# Nanobody substitutions at the surface of a phosphatase domain

The target is a tyrosine-specific protein phosphatase domain-containing protein from Actinomycetota, and the sequence used may represent a single domain. The site is a mostly helical surface with an adjoining loop and strand, where hydrophobic side chains lie among acidic and polar ones. All structures and binding changes described here are computational predictions, not experimental observations.

Target sequence: MNNAHLEAPTYEVYYPTTLWSEILPGLWQGGTEDFDVVRYGNGNSGVTKKDFDFVATLYASANPVDWFVHEMRFGFYDHDMNDFEVEALRDIVRITHSQWKSGNRVLVRCQAGLNRSGLVMALVLIREGYTAADAIQLIRSQRGNAALCNSTFERWLLQTDVECWRN

Starting nanobody: QVQLVETGGGLVQPGGSLRLSCTASGFSISSYILTWYRQAPGKQRELVAVIGSSGGPPNYTDSVRGRFTISRDNTKNMVYLQMNSLKPEDTAVYYCNVVGSNSWGQGTQVTVSS

The two are predicted to dock like this:
């Protein structure tokens, strides 16, 4: 059907038709394929050095990436924010941003590639120097407006002190 | 009417330089993230450079990093792409746009050939 990336009105929702979307050059947001879930036992990562140098994985059931791909894993729920989870995100955001600025191809992934990956991606963009509003707009333009449909994450991003993420 | 017009392309030898300009009319660019894309014959349009709205940082695809510089002048409603040390691989039609727009101008042809 329609595969265009649209900034739709607030009432029309577009879901991505691709597993991974490039948000900025070398910086990608995405989901996990059904065959990349640990419970099937096939062990195939689906993600190799052909695709990415570094992956931040936010979905605990995702298969590990291939041997030569660097991976940082921190599973959290697509739900409310709490202080413990926020503190854990600081390392993920700092390391992911650093990997990208070093010239590595970076993927931030969760299950669907929409909300948890959108939250972490927005914080990486904030660390790069984007405003929260610009980060959200960029993510939705590149991944689809279903990205960051979790209104708790969106409100939290718009209220967070951006300077705390740029240290 | 809303419009983005690219200019400044041309034929240049390897190692040469060009400066592309993009003039916006019918709206202000000041609140938008701006991009340059390029499309070589038979290939998909690819993102080359991005610049944020209020002094947000520029970002570049690896193949042009260090050689190309995106900049903006919000008072003139213009976006620029300075291209240095040009290579034959840079040959393409170059397009500017705001992030999220599916509306493309005619672009400007850059040809790097000896």
């Amino acid at each position: 059907m329609n595969n265009a990336h649209l900034e739709a009105p607030t009432y029309e929702v577009y879901y991505p038709t691709t597993l991974w979307s490039e948000i900025l050059p070398g910086l990608w947001q995405g989901g996990t394929e059904d065959f990349d879930v640990v419970r099937y036992g096939n062990g195939n990562s689906g993600v190799t050095k052909k695709d990415f140098d570094f992956v931040a994985t936010l979905y605990a059931s995702a298969n590990p990436v291939d041997w030569f791909v660097h991976e940082m894993r921190f599973g959290f729920y697509d739900h409310d924010m709490n202080d413990f989870e926020v503190e854990a995100l600081r390392d993920i955001v700092r390391i992911t941003h650093s990997q990208w600025k070093s010239g590595n191809r970076v993927l931030v992934r969760c299950q669907a590639g929409l909300n948890r990956s959108g939250l972490v991606m927005a914080l990486v963009l904030i660390r790069e120097g984007y405003t929260a509003a610009d980060a959200i707009q960029l993510i939705r333009s590149q991944r689809g407006n279903a990205a960051l449909c979790n209104s708790t994450f969106e409100r939290w991003l718009l209220q967070t002190d951006v300077e705390c993420w740029r240290n | 009417q809303v419009q983005l017009v690219e200019t400044g392309g041309g034929l240049v030898q390897p190692g040469g330089s060009l400066r592309l300009s993009c003039t916006a009319s019918g709206f202000s660019i000041s609140s938008y993230i701006l991009t340059w894309y390029r499309q070589a014959p038979g290939k998909q349009r690819e993102l080359v450079a991005v610049i944020g709205s209020s002094g947000g940082p520029p970002n570049y695809t690896d193949s042009v990093r260090g050689r190309f510089t995106i900049s903006r002048d919000n008072t003139k409603n213009m976006v620029y792409l300075q291209m240095n040390s040009l290579k034959p691989e840079d040959t393409a039609v170059y397009y500017c746009n705001v992030v999220g727009s599916n509306s493309w101008g005619q672009g400007t042809q850059v040809t790097v050939s000896s």

Numbering is sequential along each chain and follows no antibody scheme. At the start, the nanobody's CDR1 touches target D134 and its CDR3 touches target L138. CDR2 meets target L24, W100, D134 and the E128–Y130 loop, while framework L47 rests on target P25. All substitutions are made in the nanobody, each time on the best sequence so far, called the working design.

## CDR1, CDR3 and the target helix around D134

L34->M, in CDR1, ranks better and is carried forward. Neither side chain makes a stable target contact, so the effect is probably indirect. The nanobody repositions, bringing its F27 against target L6 and moving its V99 from target L138 to Q137.

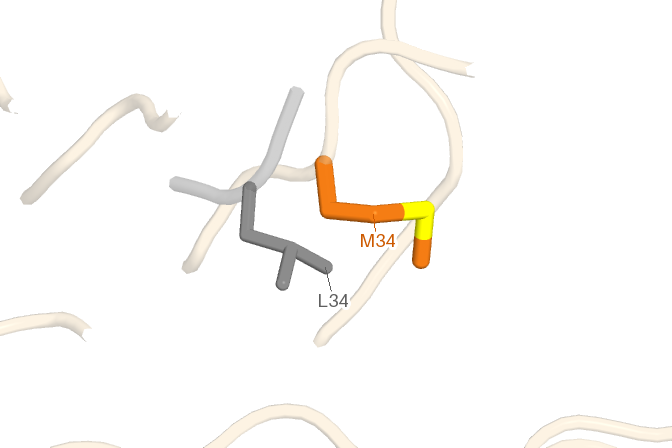
L34->M, with no target residue near enough to draw; close-ups show the old side chain in gray, the new one in orange and target residues in blue. Only one of the repeated predictions is pictured each time, with dashes for its possible hydrogen bonds; the description keeps to bonds found in a majority of the models.

I33->A, also in CDR1, makes predicted binding far weaker and is not kept. Isoleucine lies against target D134, Q137 and L138 and forms a backbone hydrogen bond to Q137. Alanine retains only the D134 contact, and the pose changes. A lone methyl group appears too small to cover this stretch of helix.

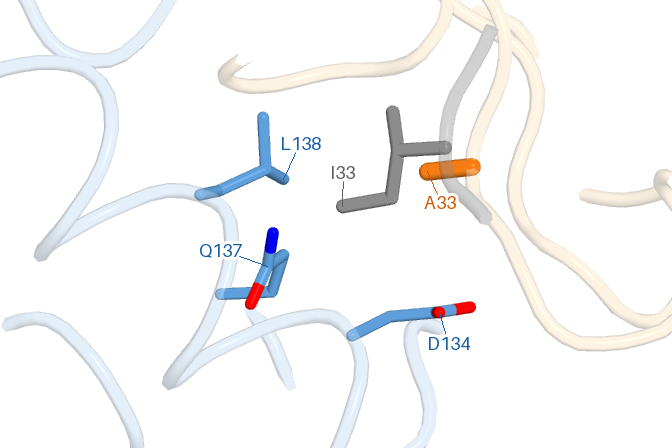
I33->A with target D134, Q137 and L138.

With V98->Y in CDR3, the design comes out behind in the prediction, so valine stays. Valine touches target L6, whereas tyrosine finds no lasting partner. Binder F27, I33 and V99 also lose packing against target L6, Q137 and S141, respectively, suggesting that the large ring disturbs the seating of both loops.

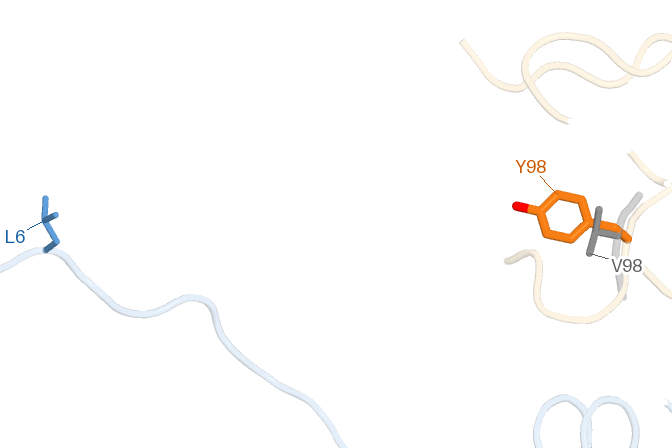
V98->Y with target L6.

The CDR2 substitution S53->R ranks worse and is dropped. Serine hydrogen-bonds to target D134 through both backbone and side chain. Arginine replaces these bonds with a salt bridge, but the nanobody moves, and its I33 and V99 lose packing against target Q137. The charge pairing apparently does not make up for the close fit of a short polar residue.

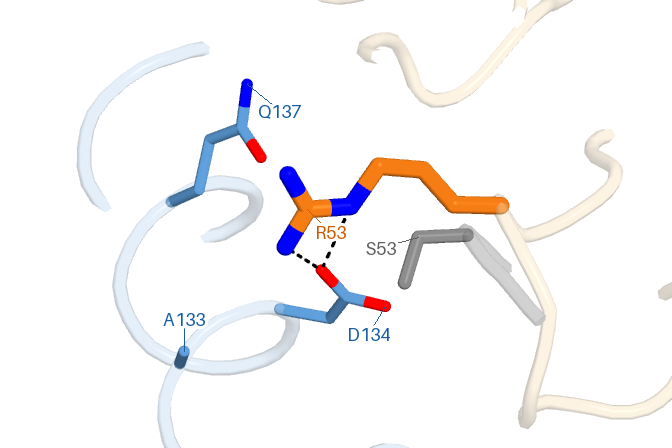
S53->R with target A133, D134 and Q137.

Y32->F, in CDR1, leaves predicted binding about the same, and tyrosine is retained. Either ring only grazes target Q137, so the hydroxyl seems to add little. The pose adjusts and binder F27 leaves target L6 at no evident cost.

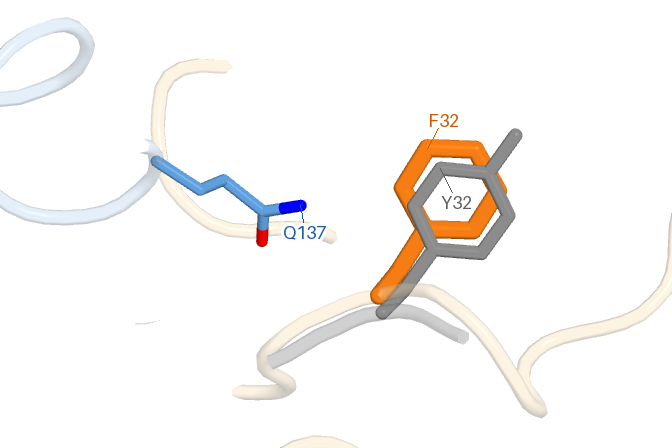
Y32->F with target Q137.

## The patch around target Y130 and the helix face at Q137

N59->K, in CDR2, ranks far worse and is discarded. Asparagine sits against target L24 and W100 and hydrogen-bonds to Y130. With lysine, the nanobody cannot be placed reliably, so its new contacts are unknown. A long, charged side chain plausibly suits this partly hydrophobic patch less well than a compact, neutral amide.

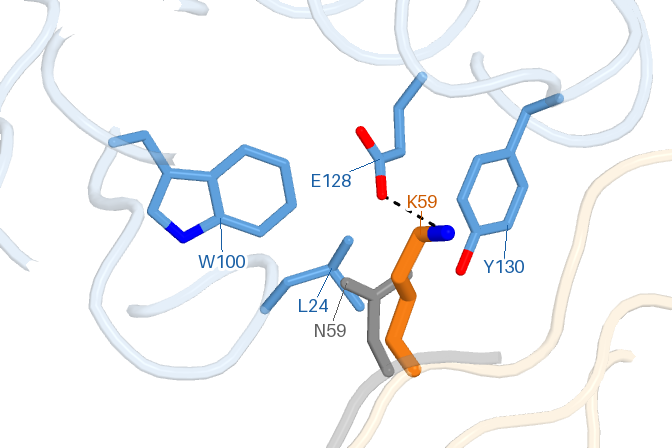
N59->K with target L24, W100, E128 and Y130.

I33->V, in CDR1, gives stronger predicted binding and enters the working design. Valine preserves the packing against target D134, Q137 and L138 and the backbone hydrogen bond to Q137. The contacts therefore do not explain the gain, although a branched side chain one carbon smaller may fit more easily while still covering what alanine cannot.

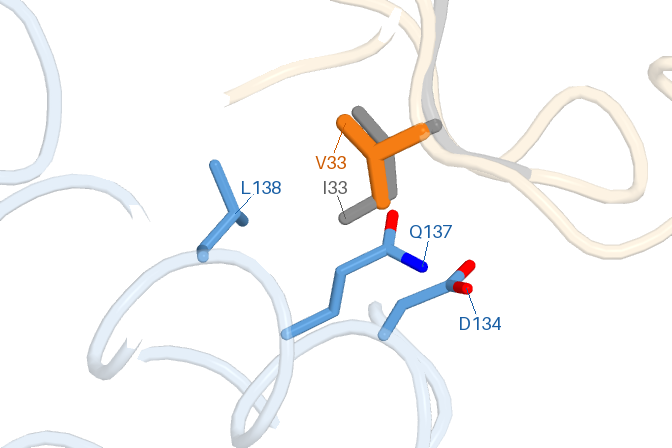
I33->V with target D134, Q137 and L138.

In CDR3, V99->F comes out behind in the prediction and is set aside. Valine contacts target Q137 and S141, with a backbone hydrogen bond to S141. With phenylalanine, that bond moves to Q137 and the packing spreads over target L138, S141 and Q142. The wider coverage brings no benefit, perhaps because a rigid ring fits the helix surface less well than an aliphatic group.

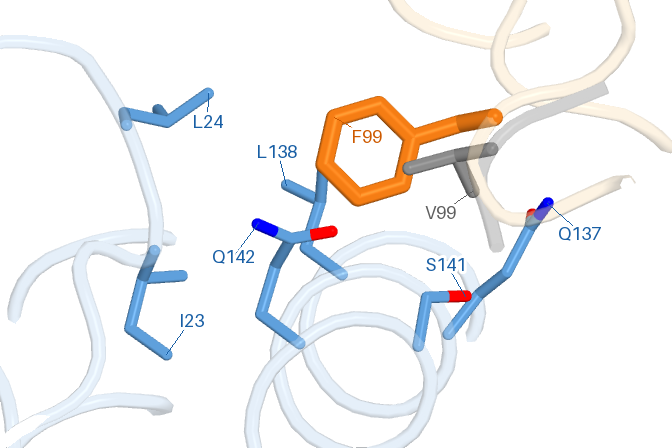
V99->F with target I23, L24, Q137, L138, S141 and Q142.

A design combining S54->T and P58->T in CDR2 with V99->L in CDR3 ranks better, and all three are carried forward. Both threonines remain peripheral: position 54 now skims target T131 as well as D134, and position 58 skims target E128 as well as Y130. Leucine adds target L138 to valine's packing partners, and its backbone hydrogen bond goes to Q137 instead of S141. Elsewhere, binder N59 gains packing against target Y130, binder V33 loses target L138, and binder P57 loses its backbone hydrogen bond to Y130. This comparison cannot assign the gain to any one substitution.

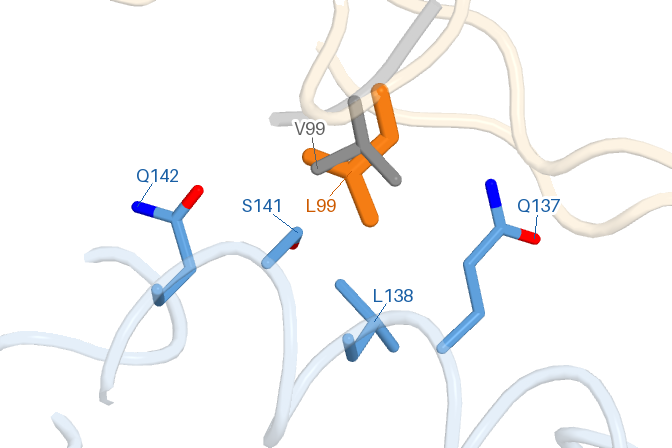
V99->L with target Q137, L138, S141 and Q142.

S31->P and V33->I in CDR1, together with N59->S in CDR2, weaken predicted binding, and none is kept. Position 31 stays at the fringe of target D134 and Q137. Isoleucine reaches target L138, but binder positions 33 and 99 both lose their backbone hydrogen bonds to Q137. Serine at 59 keeps only target L24, giving up packing against W100 and Y130 and hydrogen bonds to E128 and Y130. Those losses are a plausible cause, although isoleucine at 33 also ranks below valine on its own.

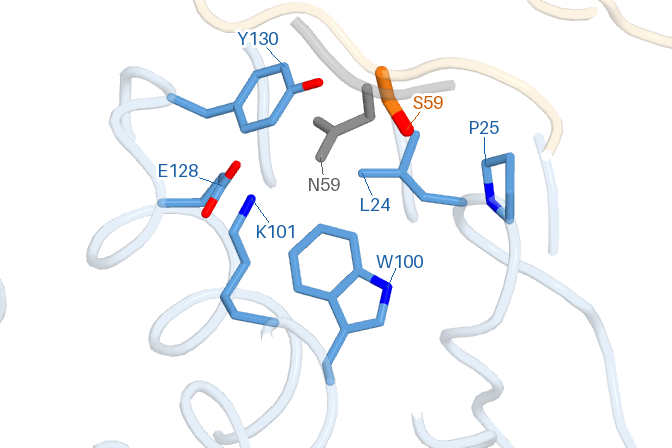
N59->S with target L24, P25, W100, K101, E128 and Y130.

## The target's E128–Y130 loop and the adjoining helix

P57->M, in CDR2, falls far behind in the prediction, and proline stays. Methionine touches the same target residues, E128, G129 and Y130, but the nanobody is displaced. Its L47, V50 and N59 separate from target P25, L24 and W100, respectively. Accommodating the longer side chain seems to pull the neighboring hydrophobic contacts apart.

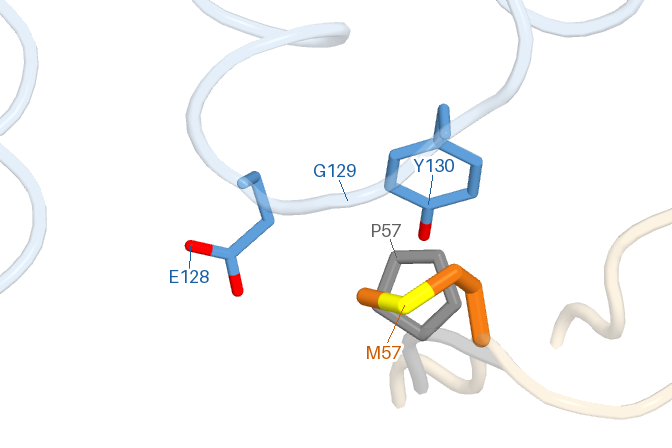
P57->M with target E128, G129 and Y130.

At the same position, P57->Y ranks far worse and is not adopted. Proline lies against the target loop, whereas the tyrosine design has no dependable modelled placement. Together with the methionine result, this suggests little room for bulk here.

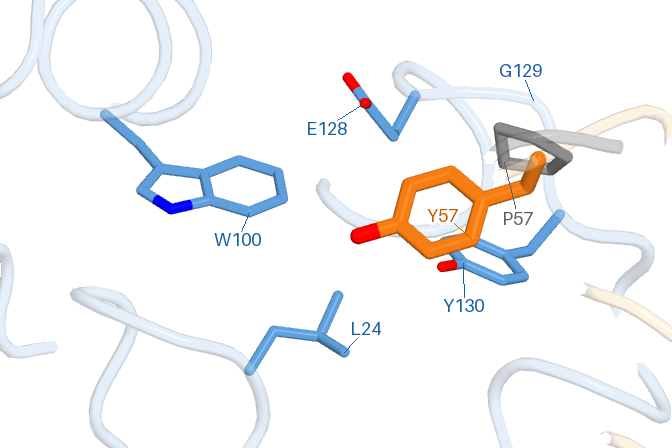
P57->Y laid onto the earlier design's pose, with target L24, W100, E128, G129 and Y130.

The CDR3 reversion L99->V comes out about level in the prediction, and the working design keeps leucine. Valine still contacts target Q137 and S141 but loses L138 and the backbone hydrogen bond to Q137. Binder V33 picks up target L138, which may compensate. Leucine alone is thus unlikely to explain the gain from the triple substitution that introduced it.

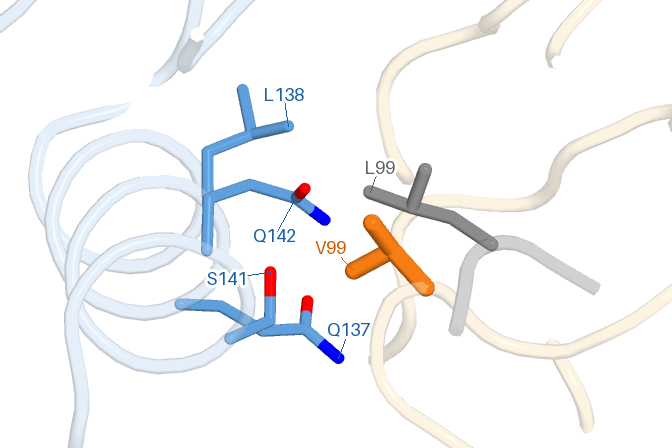
L99->V with target Q137, L138, S141 and Q142.

With V33->G in CDR1, predicted binding is weaker, so valine remains. Its packing against target D134 and Q137 and its backbone hydrogen bond to Q137 give way to a backbone hydrogen bond to D134. The nanobody settles differently, gaining contacts that include a hydrogen bond from its Y37 to target Q142, while its L47, V50 and N59 leave target P25, L24 and W100. As with alanine, removing the branched side chain appears to unseat the interface.

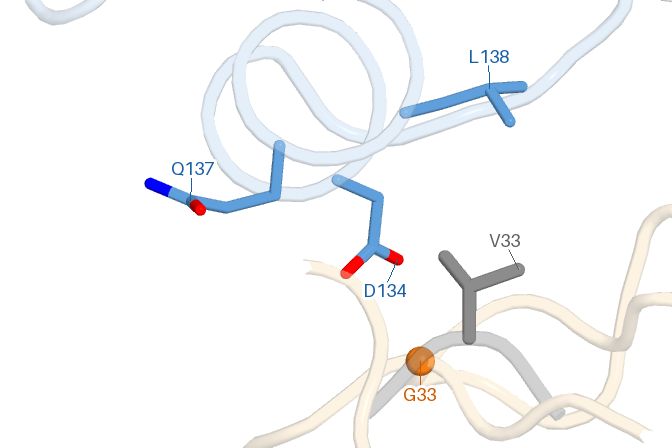
V33->G with target D134, Q137 and L138.

P57->G, in CDR2, ranks about the same and is not carried forward. Glycine only brushes target E128, G129 and Y130, where proline makes closer contact. Losing that packing seems to matter much less than crowding the loop.

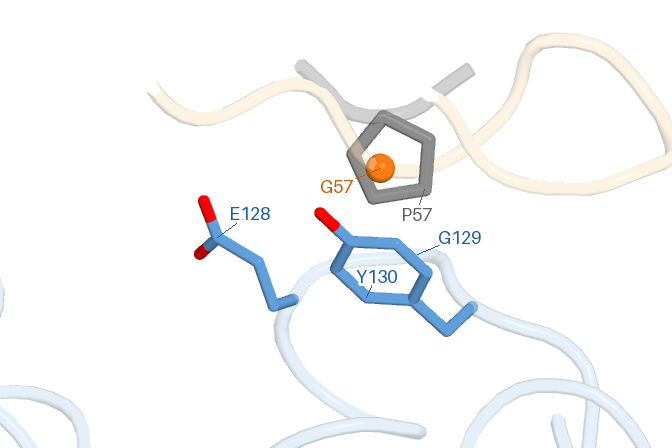
P57->G with target E128, G129 and Y130.

Combining S31->R and V33->E in CDR1 with L99->I in CDR3 makes predicted binding far weaker, and the working design is unchanged. Beforehand, binder S31 is peripheral, while V33 and L99 both lie against target Q137 and form backbone hydrogen bonds to it. No reliable arrangement emerges for the variant. Glutamate at 33 could be repelled by target D134, but its effect cannot be separated from those of the other substitutions.

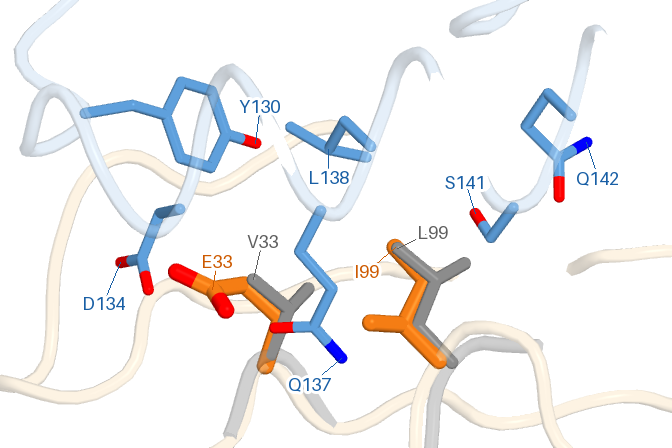
L99->I and V33->E laid onto the earlier design's pose, with target Y130, D134, Q137, L138, S141 and Q142.

P57->A, in CDR2, leaves the ranking essentially unchanged, and proline is retained. Alanine maintains the packing against target E128, G129 and Y130, and binder V50 gains contact with Y130. Small size, more than the proline ring itself, appears to be what this position requires.

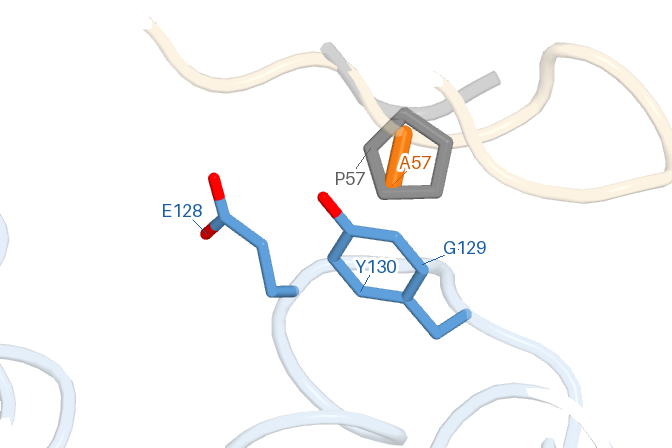
P57->A with target E128, G129 and Y130.

## The complete interface

The best design overall carries I33->V, L34->M, S54->T, P58->T and V99->L. It ranks far better than the starting nanobody, and its interface is predicted with confidence.

Final nanobody: QVQLVETGGGLVQPGGSLRLSCTASGFSISSYVMTWYRQAPGKQRELVAVIGSTGGPTNYTDSVRGRFTISRDNTKNMVYLQMNSLKPEDTAVYYCNVLGSNSWGQGTQVTVSS

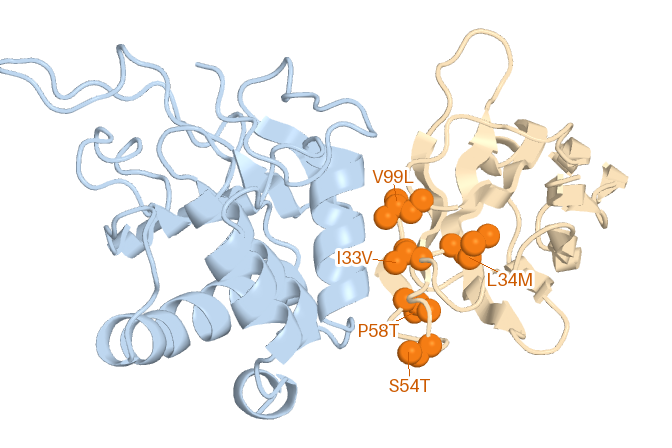
The final complex, with the target in pale blue, the nanobody in pale orange and side chains that differ from the start as orange spheres.

Along the target helix from D134 to S141, the predictions favor medium-sized, branched aliphatic side chains: valine at binder position 33, and leucine or valine at 99. They also favor short hydrogen-bonding residues in CDR2, with S53 facing target D134 and N59 linking target E128 and Y130 while resting against L24 and W100. Binder position 57 is best kept small, as proline, alanine or glycine, which leaves binder L47 and V50 seated on target P25 and L24. Away from the main contacts, methionine is preferred to leucine at 34, while the threonines at 54 and 58 are supported only as part of a combination.

The predictions disfavor trimming binder position 33 to alanine or glycine, placing methionine or tyrosine at 57, and introducing tyrosine at 98 or phenylalanine at 99. Long, positively charged replacements for the short polar residues, arginine at 53 and lysine at 59, are also disfavored, even where a salt bridge forms.